Biochemist: The target is thioredoxin from Streptomyces clavuligerus, and the binder is a 75-residue minibinder.

Target sequence: MAGVLKNVTDDTFEADVLKSEKPVLVDFWAEWCGPCRQIAPSLEAITEHGGQIEIVKLNIDQNPATAAKYGVMSIPTLNVYQGGEVVKTIVGAKPKAALLRPGPVPR

Starting binder: SAEVLRRRAEKLRRLEELAEQSPAAELNLQLFMIYYDVFFEEERRNGATEESEREMLRVMEALVEIFEEMVAADQ

Folding the sequences together gives this model.
Amino acid sequence: MAGVLKNVTDDTFEADVLKSEKPVLVDFWAEWCGPCRQIAPSLEAITEHGGQIEIVKLNIDQNPATAAKYGVMSIPTLNVYQGGEVVKTIVGAKPKAALLRPGPVPR
Amino acid sequence: SAEVLRRRAEKLRRLEELAEQSPAAELNLQLFMIYYDVFFEEERRNGATEESEREMLRVMEALVEIFEEMVAADQ
């Protein structure tokens, strides 16, 4: 089995992502995308140990309708869905300045 | 709990330190921060439990190991 992450398709996207009771992070990827491969270990670790967010993958070469619907123009793109809506989108790497913030440290 | 929050801060600092040493780890830190933000929003909405607090620590511990491997590979 390739990885521990669930693959979603154009045919299953509504049921598995849009109608999910939990937040769903969708990893838009393709075989030709080097950076896409670099994030897989972290996605797998989050899936193995986390339970509050579902993480799935969508291959944009095999599922072009969904990629087009959500305007995915470059990969990796990570969309977080909640209640059938995109609530967060990250495209590629963030600038280093965003990573230097003391961020969401424990309250 | 305060101890869990202190341990989360400690692990985050370690992840940030490792990310400075490897471009692969840096990319994965960006991904983790997305997950962290969503996790925090869910914790806020539903309330933190001892299990949810320990879930984040387990994820962070796993990521420290992954980041350490990435740094070692870049050596």

Where do they meet?

Structural biologist: The binder's second and third helices lie across a largely hydrophobic surface, including target helix residues I39, L43 and I46, strand residues L78, V80 and I90, and the loop from G50 to I53. Every structure and binding effect we discuss is computed, not measured.

Biochemist: The start is our working design, and its I34, in the second helix, touches target I90. If it acquires I to L at position 34, which direction would binding move?

Structural biologist: Upward, by a large predicted margin, so L34 is carried forward. Leucine keeps target I90 and adds L78, V80 and K88, while binder F40 leaves target R107. The side chains are the same size, so branching farther from the backbone probably fits these strands better.

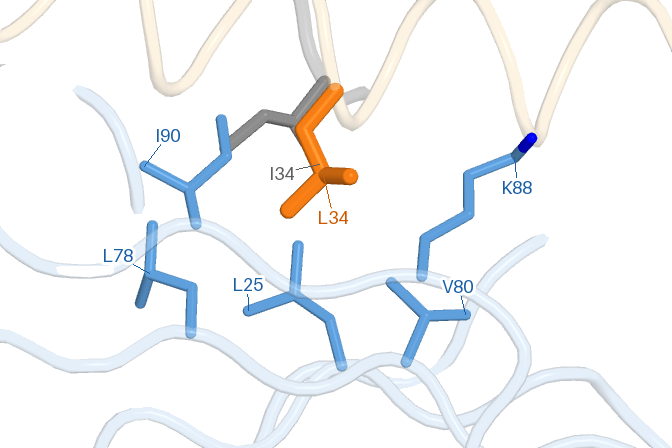
I to L at position 34 near target L78, V80, K88 and I90, with the old side chain gray, the new orange and target residues blue. Throughout, dashed lines are the polar contacts of just the one model drawn; some don't hold up in repeat predictions, and the text doesn't count them.

Biochemist: Binder L27 rests against target P35 and I39. Tell me whether L to M at position 27 leaves binding better or worse than the working design's.

Structural biologist: Neither; predicted binding is about equal, and L27 stays. Methionine keeps both contacts and adds target Q38. Either hydrophobic side chain seems adequate here.

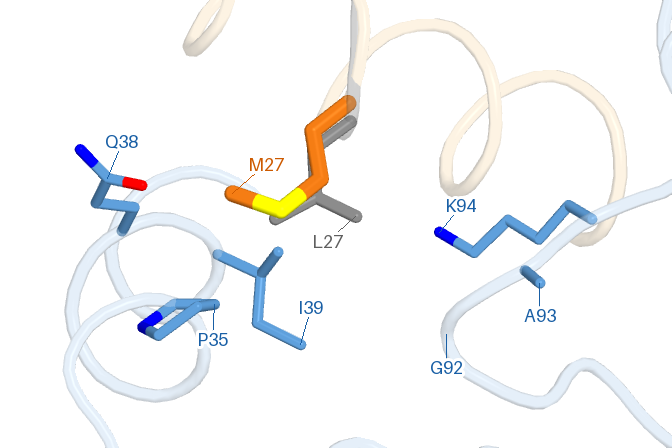
L to M at position 27, beside target P35, Q38 and I39.

Biochemist: Binder A9, in the first helix, has no stable contact, while Y35 meets target I46 and I53. What is your best estimate for A to V at position 9 with Y to W at position 35?

Structural biologist: They weaken binding, by this estimate. V9 grazes target V105, and W35 keeps tyrosine's partners. Binder E26 and F39 gain target K96 and I53 respectively, so the contacts don't explain the decline, and neither replacement is isolated.

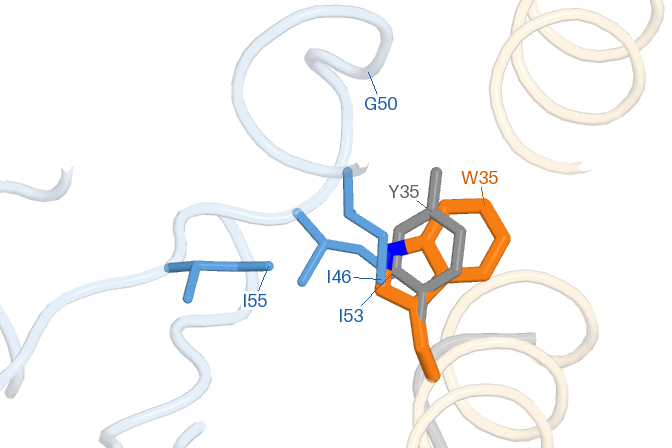
Y to W at position 35, beside target I46 and I53.

Biochemist: Suppose Y to W at position 35 comes instead with F to Q at position 39, where phenylalanine touches target Q52. Which way would binding move?

Structural biologist: Far downward, the prediction says. W35 again meets target I46 and I53, but Q39 only brushes Q52 and I53. Binder E55 loses target G50 and G51, and L34 shifts from target L78 to L25. Losing the phenyl ring may loosen the hold on this loop, though tryptophan could share the blame.

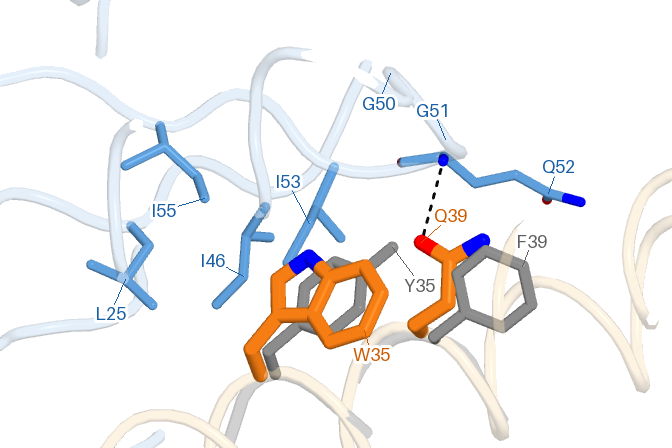
Y to W at position 35 and F to Q at position 39, near target I46, Q52 and I53.

Biochemist: Binder R45 grazes target Q82. E55, in the binder's third helix, touches target G50 and hydrogen-bonds to the backbone of G51 and Q52. Is binding better or worse with R to Y at position 45 and E to H at position 55?

Structural biologist: Far worse, as modelled. Y45 makes no lasting contact. H55 lies along target H49 to G51, bonding to the backbone of H49 and G50 instead. Binder F39 loses target Q52, and R58 loses its bond to target H49. The rearranged bonding may suit the loop poorly, but either replacement could contribute.

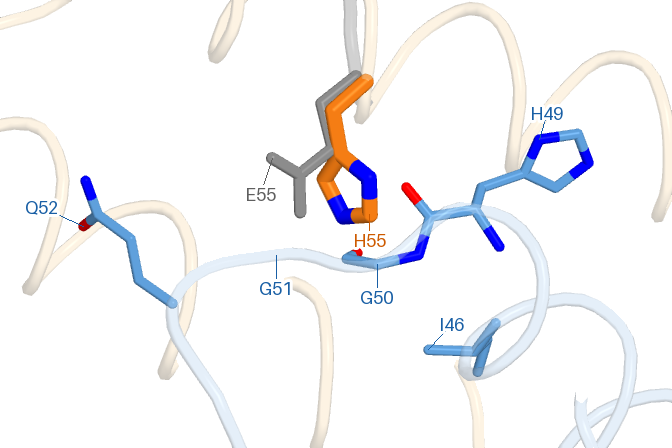
E to H at position 55, beside target H49, G50, G51 and Q52.

Biochemist: Binder N28 touches target I39 and hydrogen-bonds to S42 and the Q38 backbone. Would N to S at position 28, with R to K at position 45 near target Q82, strengthen, weaken or preserve binding?

Structural biologist: Weaken it, by this estimate. S28 retains only the bond to target S42, while K45 skims Q82 as arginine does. Serine is probably too short to bridge asparagine's partners, although neighboring contacts also shift and this round cannot separate the replacements.

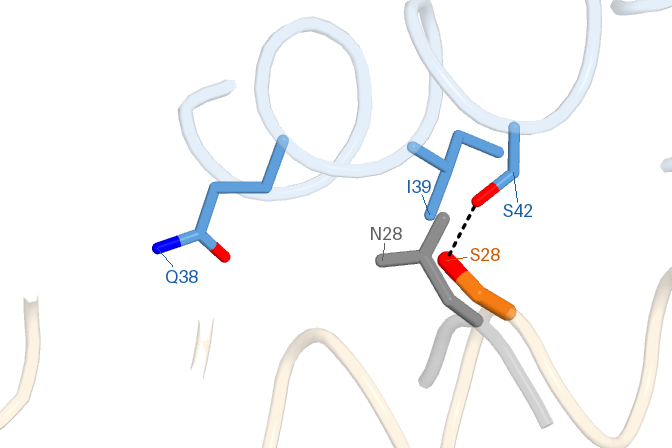
N to S at position 28, beside target Q38, I39 and S42.

Biochemist: Binder E26 has no stable target contact in the working design. With E to Q at position 26, where would binding go?

Structural biologist: Probably nowhere; the prediction stays flat, and E26 remains. Glutamine finds no steady partner either, which suggests the charge matters little in this setting.

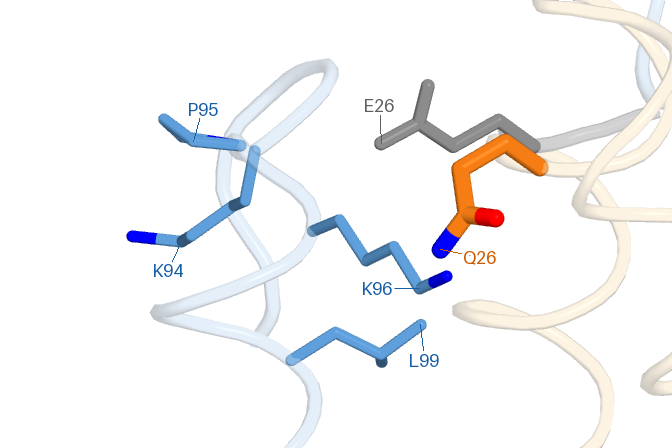
E to Q at position 26, near target K94, K96 and L99.

Biochemist: Back to binder E55 and its bonds to the backbone of target G51 and Q52. Tell me whether E to Y at position 55 leaves binding better or worse.

Structural biologist: Far worse, by prediction. The variant has no reliable placement on the target, so I can't describe its contacts. Glutamate can accept hydrogen bonds from backbone amides, and a bulky ring plausibly cannot reproduce that geometry.

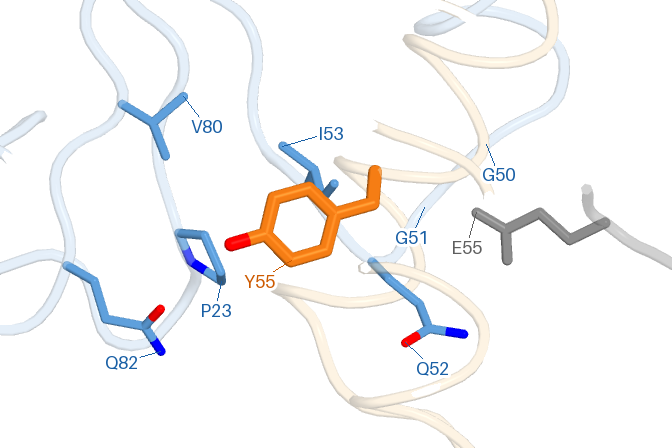
E to Y at position 55, laid onto the earlier design's pose near target G50, G51 and Q52.

Biochemist: Binder V38 sits among target P23, I53, V80 and K88. Does V to Y at position 38 strengthen, weaken or preserve binding?

Structural biologist: It greatly weakens predicted binding. Tyrosine keeps target P23 and I53 but loses V80 and K88. Binder L34, E42 and E55 also lose contacts with target L78, P23 and Q52 respectively. I infer that the ring is too large for this hollow and displaces its neighbors.

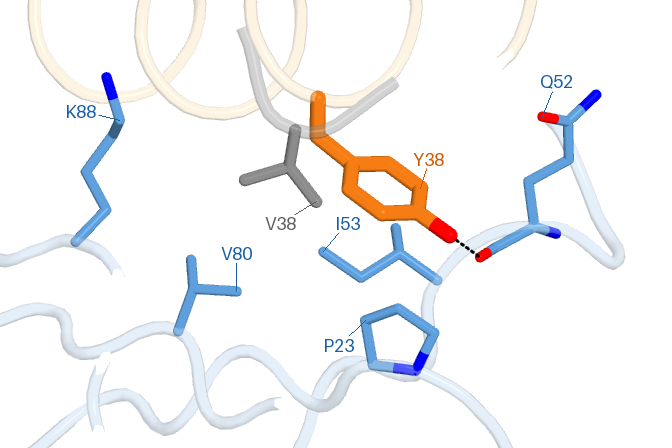
V to Y at position 38, among target P23, I53, V80 and K88.

Biochemist: Imagine combining A to V at position 9, where alanine has no steady partner, with E to Y at position 55, where glutamate holds the target loop. Which direction would binding take?

Structural biologist: Steeply downward, as computed, again without a trustworthy pose. Tyrosine alone does the same, so it is the likely cause, and valine offers no evident rescue.

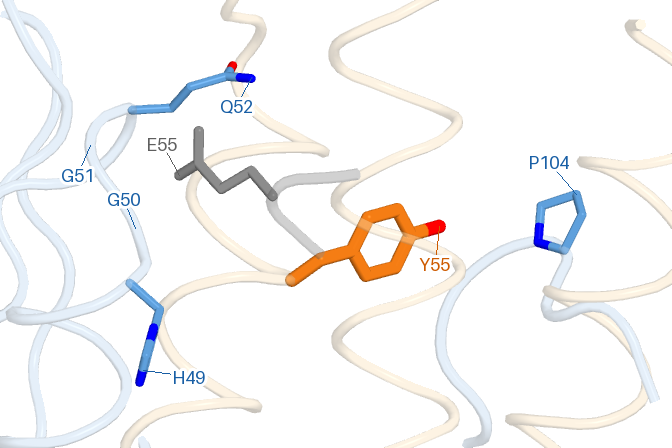
E to Y at position 55, with this variant overlaid on the earlier design's pose near target H49 through Q52.

Biochemist: Binder Y36 lacks a stable contact, and V59, in the third helix, touches target I46 and H49. Is binding better or worse after Y to R at position 36 and V to I at position 59?

Structural biologist: Better, by prediction, and both join the working design. R36 has no steady partner, and I59 keeps valine's. Binder F39 gains target I53, while L27, L31 and L34 lose target P35, S42 and L78 respectively. Isoleucine's extra carbon may fill space more snugly, but neither replacement can claim the gain alone.

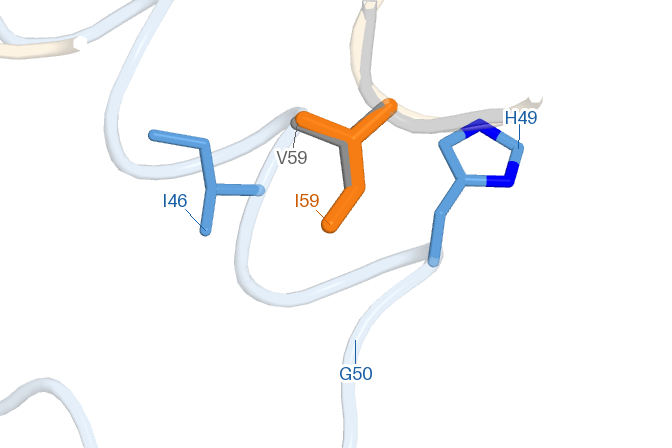
V to I at position 59, beside target I46 and H49.

Biochemist: Binder D37 just reaches target K88. Your best estimate for D to H at position 37?

Structural biologist: It preserves binding, by this estimate, so D37 stays. Histidine settles against target K88 while binder V38 loses that contact, possibly an even trade.

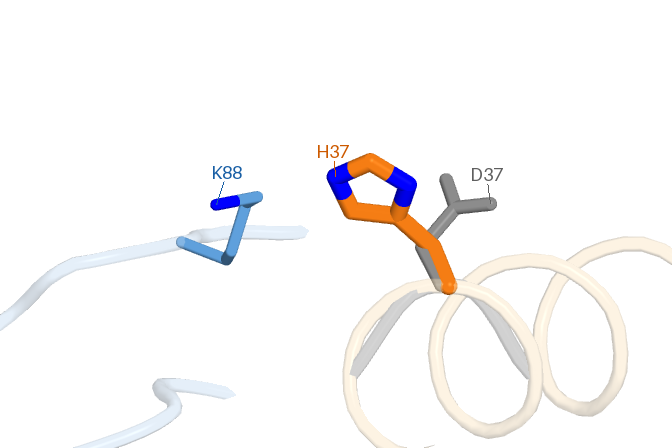
D to H at position 37, beside target K88.

Biochemist: Binder L31 touches target L43 and L78; binder E42 touches target P23 and hydrogen-bonds to Q82. If we add L to V at position 31 and E to L at position 42, where does binding move?

Structural biologist: Upward, the prediction says, and both are kept. V31 retains its partners and adds target I39. L42 gives up the hydrogen bond but covers target P23, Q52 and I53. Binder L34 regains target L78, E26 meets target K96, and E55 gains a bond to target Q52. A smaller central residue and a hydrophobic edge may seat the helix better, though their shares are unknown.

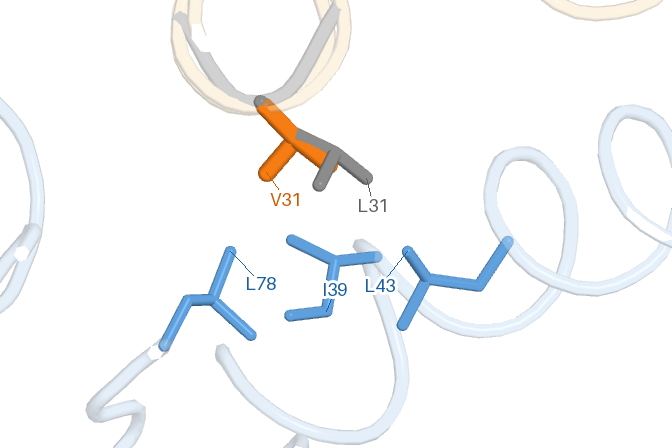
L to V at position 31 near target I39, L43 and L78, with the old binder laid onto the new pose.

Biochemist: Binder E41 forms a salt bridge with target K88. Does E to K at position 41 leave binding better or worse?

Structural biologist: Neither; computed binding is about equal, and E41 is retained. Lysine has no stable contact, and binder V38 loses target K88. The bridge may be worth little because water competes for both charges.

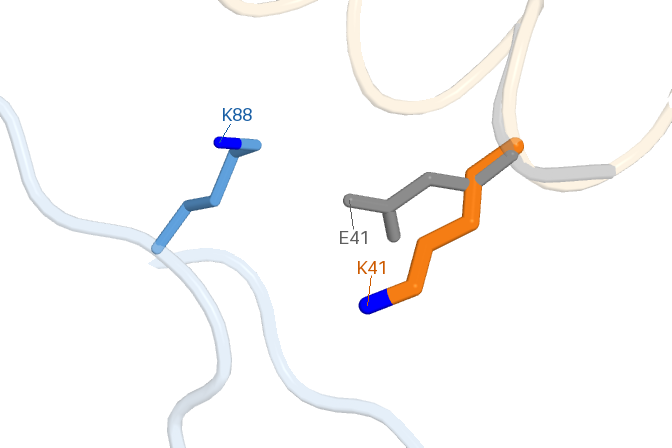
E to K at position 41, near target K88.

Biochemist: Binder F39 now touches target Q52 and I53. Would F to L at position 39, with E to W at position 41 at that salt bridge, strengthen, weaken or preserve binding?

Structural biologist: Weaken it greatly, by this estimate. L39 keeps only target Q52, W41 trades the bridge for target V87, and binder E26 leaves target K96. Since the bridge seems dispensable, I suspect the lost phenyl ring, though tryptophan's bulk could also matter.

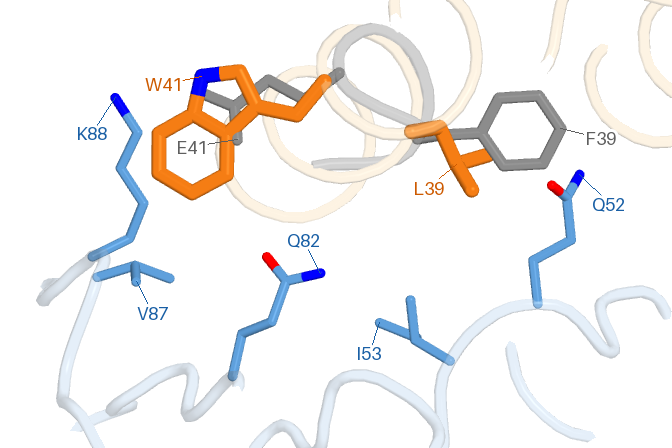
F to L at position 39 and E to W at position 41, near target Q52, I53, V87 and K88.

Biochemist: Binder Y35 touches target I46, I53 and I55, and binder I59 touches target I46 and H49. Given Y to F at position 35 and I to W at position 59, which way would binding go?

Structural biologist: Sharply downward, as modelled. F35 loses target I55, W59 keeps isoleucine's partners, and binder F39 comes away from target Q52 and I53. The missing hydroxyl, crowding by tryptophan, or both could be responsible.

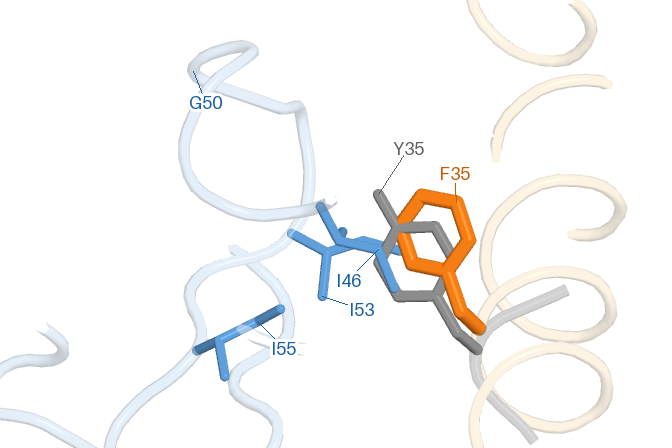
Y to F at position 35, beside target I46, I53 and I55.

Biochemist: Which design ranks best overall?

Structural biologist: The one carrying V31, L34, R36, L42 and I59. It is predicted to bind far better than the start, with a confidently modelled interface.

Its sequence: SAEVLRRRAEKLRRLEELAEQSPAAELNLQVFMLYRDVFFELERRNGATEESEREMLRIMEALVEIFEEMVAADQ

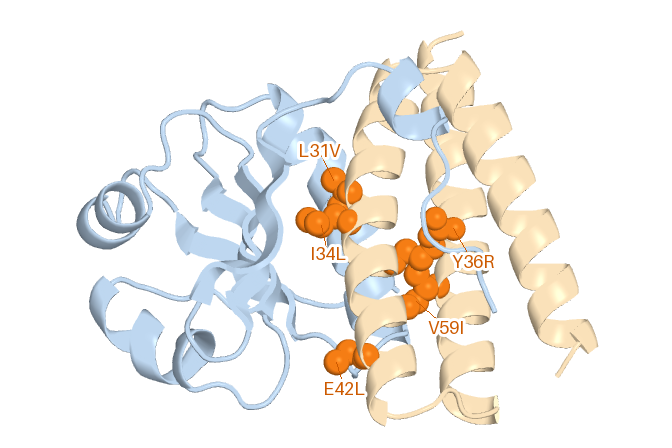
The whole final complex, with the target pale blue, the binder pale orange and side chains that differ from the start as orange spheres.

Biochemist: So what does this target want from a binder?

Structural biologist: The predictions favor a closely fitted hydrophobic face on the binder's second helix: leucine at 34 against the target strands, compact valine at 38, and tyrosine at 35 and phenylalanine at 39 beside target I53. Binder V31 with L42, and I59 with R36, are supported only as pairs. Around that face, they favor hydrogen bonds from binder N28 to target Q38 and S42, and from binder E55 to target G51 and Q52.

They disfavor tyrosine at binder positions 38 and 55. Less certainly, because the evidence is paired, they disfavor histidine at 55, tryptophan at 35 or 59, serine at 28 and losing the ring at 39. Positions 26, 27, 37 and 41 tolerate the single replacements tried, so shape and backbone hydrogen bonding appear to matter more than charge at the rim.